# Shaping a minibinder against segregation and condensation protein B

The target, segregation and condensation protein B from Acetobacteraceae (possibly one domain of it): MNDTEPPSARPHAERLIEAVIFASRDPVPMRTLATLLPEGEDLDAVLASLRARHEGGGIELVEAGQGMMFRTAPDLAPALRRVVEIPRRLPRAAMETLAVIAYHQPVTRAEIEEIRGVSLSQSVLDALLEADLVTPAGHREAPGRPALWATTPHFLVQFGLKSLRDLPKRSDLLVEPAGPAPADP

The starting minibinder, 71 residues long: EDLAEFFKDFLENSSDFSDSDRPILSILLELFEESGDVDEVVDFLSEYDDKYLLIFYALYFKFKREKRRRR

Here is the predicted structure of the unmutated complex.
Amino acid sequence: MNDTEPPSARPHAERLIEAVIFASRDPVPMRTLATLLPEGEDLDAVLASLRARHEGGGIELVEAGQGMMFRTAPDLAPALRRVVEIPRRLPRAAMETLAVIAYHQPVTRAEIEEIRGVSLSQSVLDALLEADLVTPAGHREAPGRPALWATTPHFLVQFGLKSLRDLPKRSDLLVEPAGPAPADP
Amino acid sequence: EDLAEFFKDFLENSSDFSDSDRPILSILLELFEESGDVDEVVDFLSEYDDKYLLIFYALYFKFKREKRRRR
Repeated sequence: MNDTEPPSARPHAERLIEAVIFASRDPVPMRTLATLLPEGEDLDAVLASLRARHEGGGIELVEAGQGMMFRTAPDLAPALRRVVEIPRRLPRAAMETLAVIAYHQPVTRAEIEEIRGVSLSQSVLDALLEADLVTPAGHREAPGRPALWATTPHFLVQFGLKSLRDLPKRSDLLVEPAGPAPADP
Repeated sequence: EDLAEFFKDFLENSSDFSDSDRPILSILLELFEESGDVDEVVDFLSEYDDKYLLIFYALYFKFKREKRRRR
């Protein structure tokens, strides 16, 4: 056949899914993307092809909060911050607290303080609440019934995570339980 | 110093990072090995995606807990 190939030779379904994800500000749910495919087409294969197409480019296709979205390539972030007005960044104490909650949830204030080694101010919790990154998640059945804290679904979207399991080695980063420490070297 | 070694071991043994993430984390490791200053590492990561800060702080607190156990 001809050496010349038109730029739009890609499958229609792939182009449609790409356009829908691009047009959306929020992650597009997998069930929504599935409705765009003809019967017999494999959504995972289409998404794999689309992800590969953007590999190494200025944007990448990611799964976040059980949906698909585009985000800018991570290595371009410093250049983008110089050109684009950047939303408010959380204070350092709030980021530290969020990391503890993300990894150890459900977790009490006292447990957060033990892990961080410093007291937890209400202003830090308020910053995380205002950003919709954490939420009360019930109470521990212990004296005082302290509130438990957990991350919200918005946390996954904001950090570009498919699920909490995308946090690296969550089980490896948990605090070890009390045990027979003298027996270990 | 010890934290840099801990972070290096974690990075080498993890399969959770994409090909686009690994160059950033490698630069981070180089910076941390040179300076040993947590604040410089945090400042560097602040120019990138916030998820790297989450990962870094999780490692940092685990390292501190393990170091405290050995006192």

Binder helix 4 lies across a largely nonpolar target surface that includes Met95, Leu98, Ala99, Tyr103, Phe155 and Phe159. Around it are the target's charged Arg89, Arg92 and Glu96, a helical patch near Pro74, and a loop carrying Pro168 and Leu173. Every structure and binding outcome here is computed, and none is measured.

## Helix 4 and the surface beneath it

Problem: How does Leu54→Val + Ala58→Val, both in binder helix 4, affect the starting design?

Solution: The pair is predicted to be damaging and is dropped. Originally, Leu54 nestles among target Leu98, Ala99, Phe155 and Phe159, while Ala58 meets target Tyr103. The mutant cannot be placed reliably, so its contacts are unknown. Valine may be too short to replace Leu54.

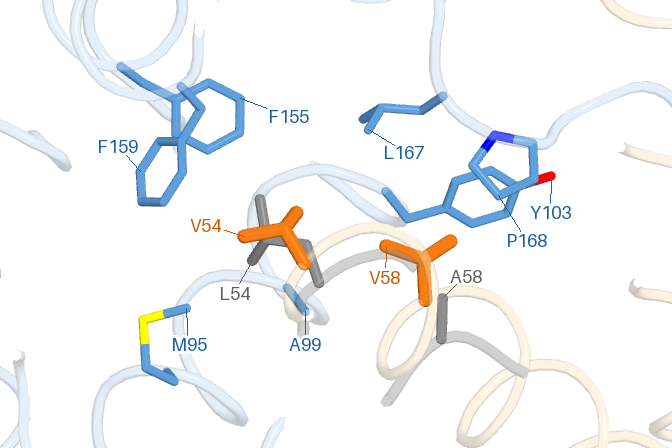
Leu54→Val + Ala58→Val, with old side chains gray, new ones orange, and target residues including Ala99, Tyr103 and Phe159 blue. Only one of the repeated predictions is pictured each time, with dashes for its possible hydrogen bonds; the text goes by what most predictions agree on, which may be fewer bonds.

Problem: What comes of Tyr57→Phe + Lys62→Leu in the same helix?

Solution: Predicted to be advantageous, this mutant becomes the best design so far. Phe57 trades a hydrogen bond to target Arg92 for packing against it, and still touches Met95 and Glu96. Leu62 stays against target Leu173 but gives up lysine's hydrogen bonds to the Asp172 and Leu174 backbone. These polar links appear dispensable, though neither mutation can be credited alone.

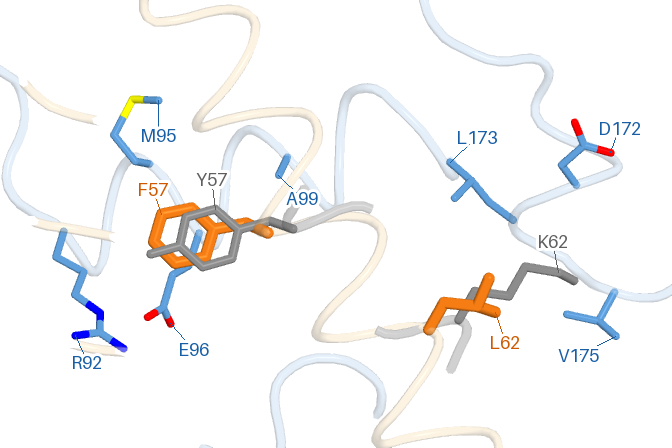
Tyr57→Phe + Lys62→Leu beside target Arg92, Met95, Glu96 and Leu173.

Problem: What happens with Leu54→Asp + Leu59→Asp, also in helix 4?

Solution: The prediction is severely damaging, and both leucines stay. Leu54 sits in its nonpolar pocket and Leu59 grazes target Leu173, whereas the mutant finds no dependable binding position. Burying a carboxylate at 54 probably strips it of water without offering a partner.

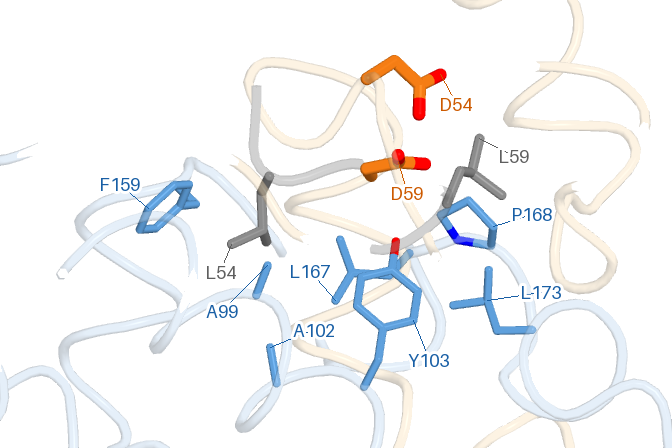
Leu54→Asp + Leu59→Asp, laid onto the earlier pose, near target Ala99, Phe159 and Leu173.

Problem: How does Asp39→Tyr + Phe57→Lys, spanning helices 3 and 4, fare?

Solution: It is predicted to be highly damaging and is discarded. Both original residues engage target Arg92, Asp39 through a salt bridge and Phe57 through packing. No trustworthy complex emerges for the mutant, plausibly because that arginine loses an acidic partner and gains a positive neighbor.

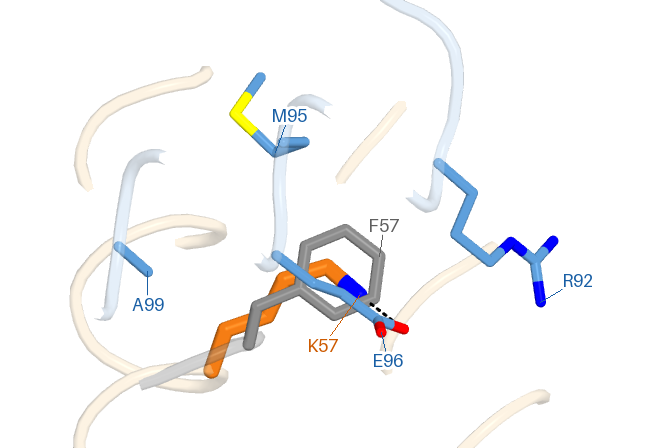
Phe57→Lys beside target Arg92, Met95 and Glu96.

Problem: What does Lys51→Glu + Leu54→Phe do near the start of helix 4?

Solution: This mutant is predicted to be damaging and is set aside. Where Lys51 only brushes target Phe159 and Leu161, Glu51 forms a salt bridge with target Arg71. Phe54 keeps leucine's partners and adds target Ala102, Tyr103 and Leu167. These gains do not explain the result, although the ring may crowd the pocket.

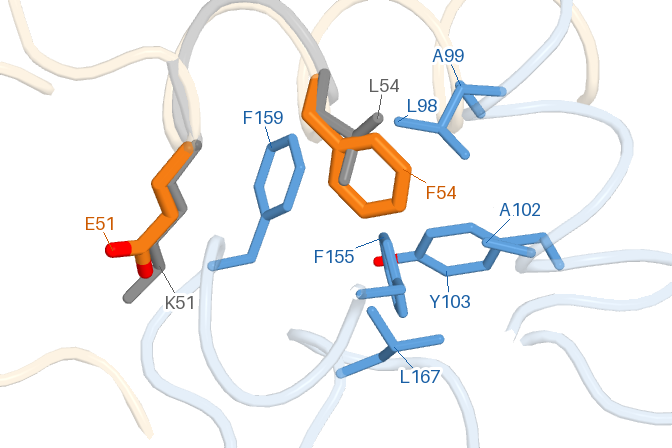
Lys51→Glu + Leu54→Phe with target Leu98, Tyr103, Phe155 and Phe159.

Problem: Farther along the helix, what follows from Ala58→Ile + Arg65→Tyr?

Solution: The combination is predicted to be advantageous, and both mutations carry forward. Ile58 extends beyond alanine's partner, target Tyr103, to Ala99, Leu167 and Pro168. Tyr65 rests against target His104 and Ile115, which arginine hardly reaches. Fuller packing at either site could account for the gain.

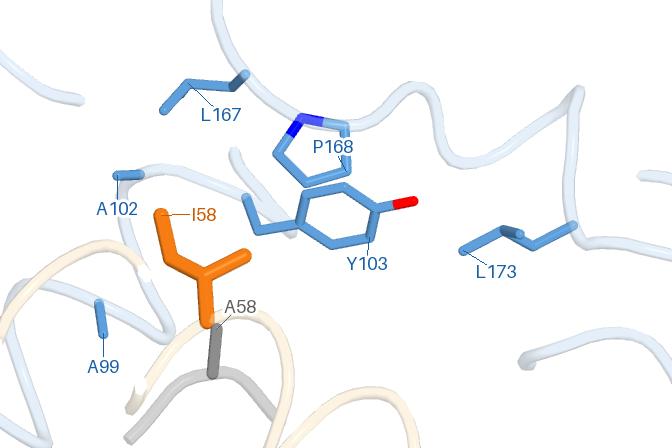
Ala58→Ile among target Ala99, Tyr103, Leu167 and Pro168.

## Helix 4 and its flanks

Problem: What is the effect of Asp16→Tyr + Asp50→Leu + Leu59→Glu, in a loop and helix 4?

Solution: Together they are predicted to be very damaging, so none is kept. The binder shifts, and position 16 moves from target Asp166 to Arg170 and Ser171. Leu50 still touches target Phe159 but lacks the salt bridge to Arg89. Position 59 exchanges packing against target Pro168 for a salt bridge with Arg170. The new contacts seemingly cannot repay those lost.

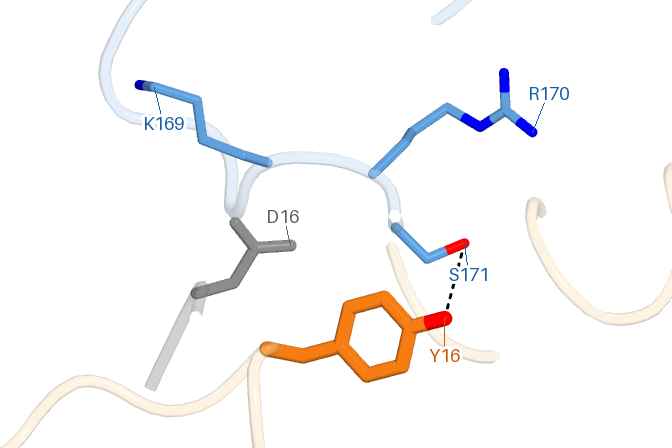
Asp16→Tyr near target Lys169, Arg170 and Ser171, with the old binder laid onto the new pose.

Problem: How does the binder respond to Leu45→Glu + Leu53→Phe, in helices 3 and 4?

Solution: The change is predicted to be strongly damaging and is rejected. Leu45 skims target Arg89, and Leu53 leans on target Met95. With no reliable placement for the mutant, the contacts cannot show whether charge or bulk is responsible.

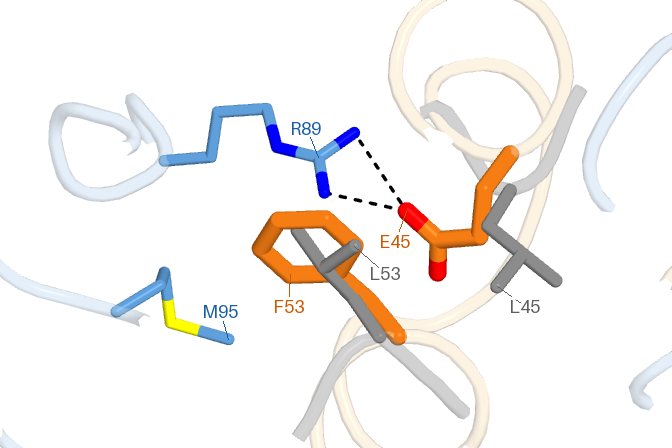
Leu45→Glu + Leu53→Phe beside target Arg89 and Met95.

Problem: What about Asp16→Ser + Glu30→Lys + Leu62→Ser, in a loop, helix 2 and helix 4?

Solution: These are predicted to be tolerated, with no clear gain, and are not adopted. Ser16 replaces a like-charge encounter with target Asp166 by a hydrogen bond. Ser62 retains target Tyr103 but loses Leu173, and position 30 has no lasting target contact either way. Gains and losses may cancel.

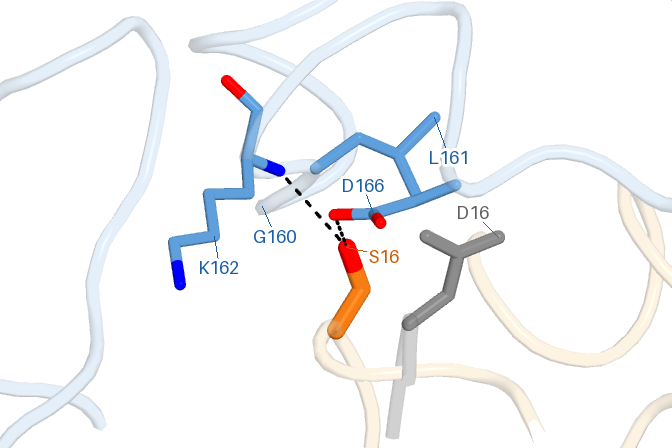
Asp16→Ser near target Leu161, Lys162 and Asp166, with the old binder laid onto the new pose.

Problem: Where does Phe57→Val + Ile58→Val, in helix 4, lead?

Solution: It is predicted to be severely damaging, so the best design so far stands. Phe57 covers target Arg92, Met95 and Glu96, while Ile58 spans target Ala99, Tyr103, Leu167 and Pro168. The mutant yields no convincing complex, perhaps because two smaller side chains leave this surface underfilled.

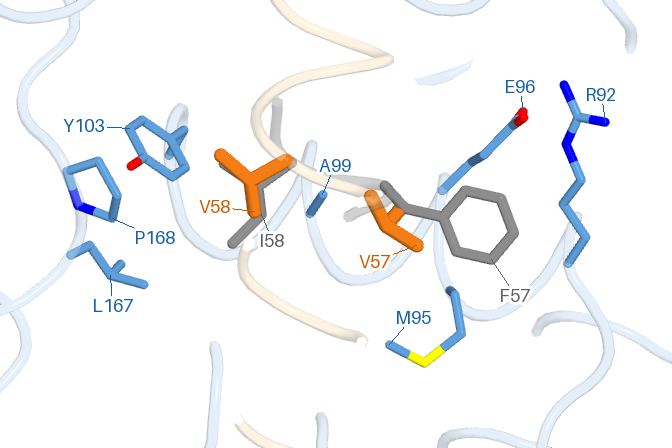
Phe57→Val + Ile58→Val facing target Arg92, Met95, Ala99 and Tyr103.

Problem: How does Ile55→Leu + Leu62→Phe, in the same helix, compare?

Solution: Predicted to be tolerated but about neutral, it is not carried forward. Position 55 loses its faint touch on target Leu167. Phe62 keeps target Tyr103 and Leu173 and adds Leu174. Alongside the serine mutant, this suggests that position 62 accepts a range of sizes.

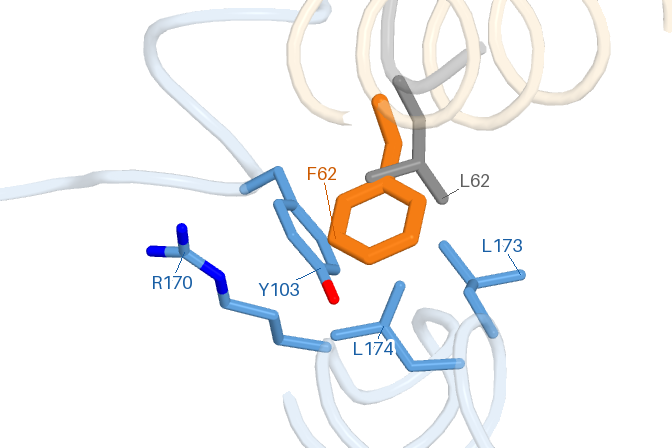
Leu62→Phe beside target Tyr103, Leu173 and Leu174.

## The rim and the central pocket

Problem: What results from Asp9→Arg + Asp49→Pro + Phe61→His, in helix 1, a loop and helix 4?

Solution: This mutant is predicted to be highly advantageous and becomes the best design so far. Unlike Asp9, Arg9 steadily engages the target, hydrogen bonding to the Leu173 backbone and touching Val175. Helix 1 also gains packing through Phe6 and Phe10. Pro49 swaps a salt bridge with target Arg71 for contact with Pro74. His61 loses target Ile115, keeps the ring's other partners and adds a hydrogen bond to Glu96. Any of the three mutations may contribute.

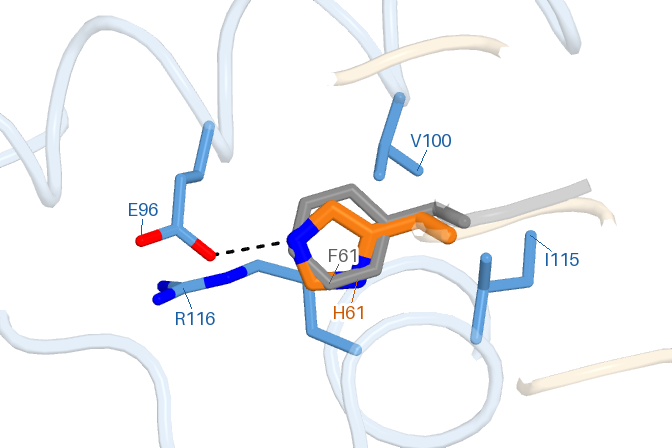
Phe61→His among target Glu96, Val100, Ile115 and Arg116.

Problem: What does Glu47→Lys + Leu54→Val, in helices 3 and 4, bring?

Solution: A heavily damaging effect is predicted, and neither mutation stays. Lys47 only grazes target Pro78, against which glutamate rests. Val54 holds target Ala99 and Phe159 but loses Leu98 and Phe155, consistent with an underfilled pocket.

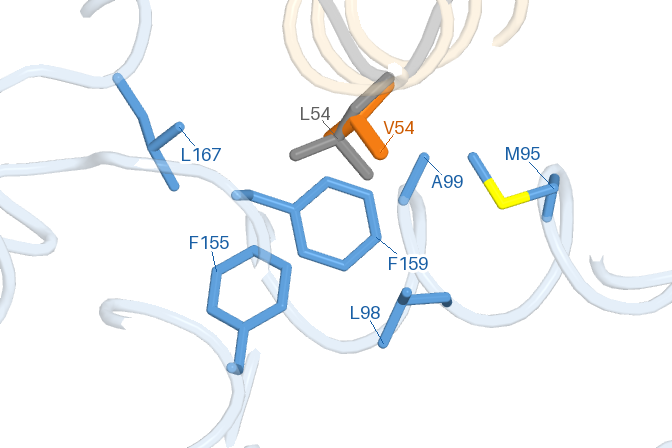
Leu54→Val with target Leu98, Ala99, Phe155 and Phe159.

Problem: How does Asp19→Arg + Asp50→Trp, in a loop and helix 4, turn out?

Solution: The pair is predicted to be very damaging and is dropped. Arg19 removes a like-charge pairing with target Glu55 but finds no steady partner. Trp50 lies against target Arg89, Gln158 and Phe159, forfeiting the Arg89 salt bridge. Binder His61 also loses its hydrogen bond to target Glu96. As with Leu50, the missing charge may matter.

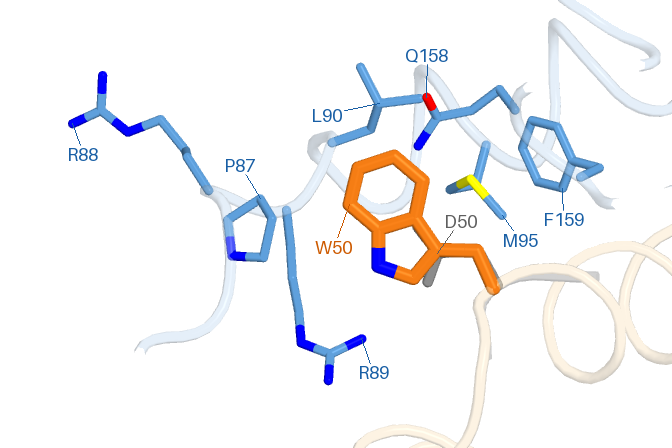
Asp50→Trp beside target Arg89, Gln158 and Phe159.

Problem: What follows from Tyr48→Phe + Ile58→Phe, in a loop and helix 4?

Solution: Predicted to be strongly damaging, this mutant is discarded. Position 48 touches target Pro78 either way. Phe58 keeps target Tyr103 but leaves Ala99 and Leu167 for Pro168, Arg170 and Leu173, and binder Leu62 loses its own contact with that tyrosine. The ring probably cannot fit where isoleucine does.

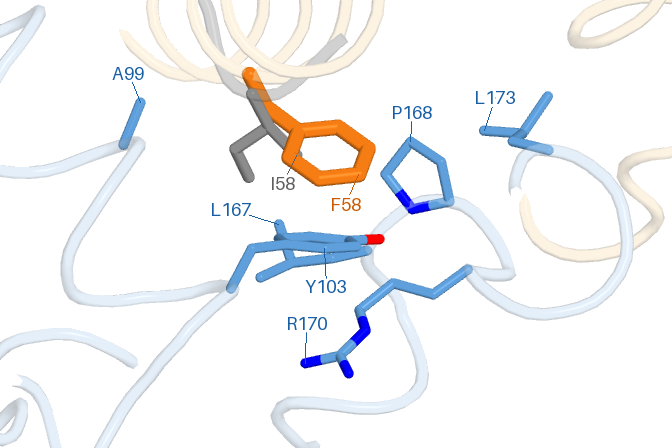
Ile58→Phe among target Ala99, Tyr103, Leu167 and Leu173.

## The whole interface

The best design overall carries Asp9→Arg + Asp49→Pro + Tyr57→Phe + Ala58→Ile + Phe61→His + Lys62→Leu + Arg65→Tyr. It is predicted to bind far better than the start, through a confidently modelled interface.

Its sequence: EDLAEFFKRFLENSSDFSDSDRPILSILLELFEESGDVDEVVDFLSEYPDKYLLIFFILYHLFKYEKRRRR

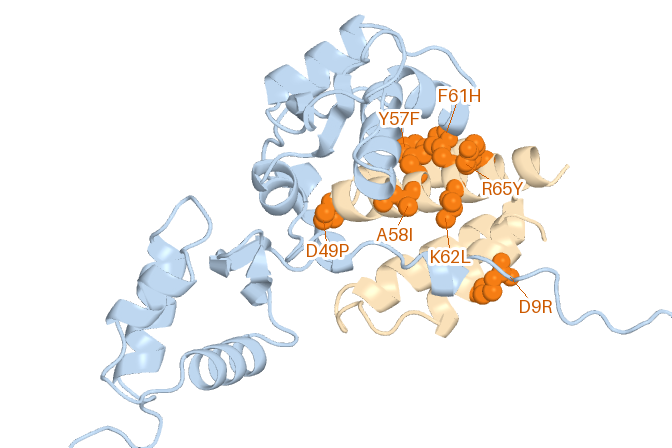
The final complex, with the target pale blue, the binder pale orange and side chains that differ from the start as orange spheres.

The predictions favor a closely fitted nonpolar face on binder helix 4: leucine at 54 for the pocket by target Phe155 and Phe159, phenylalanine at 57 over target Met95, and isoleucine at 58 against target Ala99 and Tyr103. Around this core, they favor aspartates at 39 and 50 opposite target Arg92 and Arg89, a hydrogen-bonding ring at 61 and tyrosine at 65. Binder Arg9 and Pro49 extend the rim, while position 62 appears permissive.

The predictions disfavor smaller, bulkier or charged residues at binder position 54, lysine or valine at 57, valine or phenylalanine at 58, acids at 59, and loss of the aspartates facing those arginines. Because every mutant combines mutations, each single-position preference remains an inference.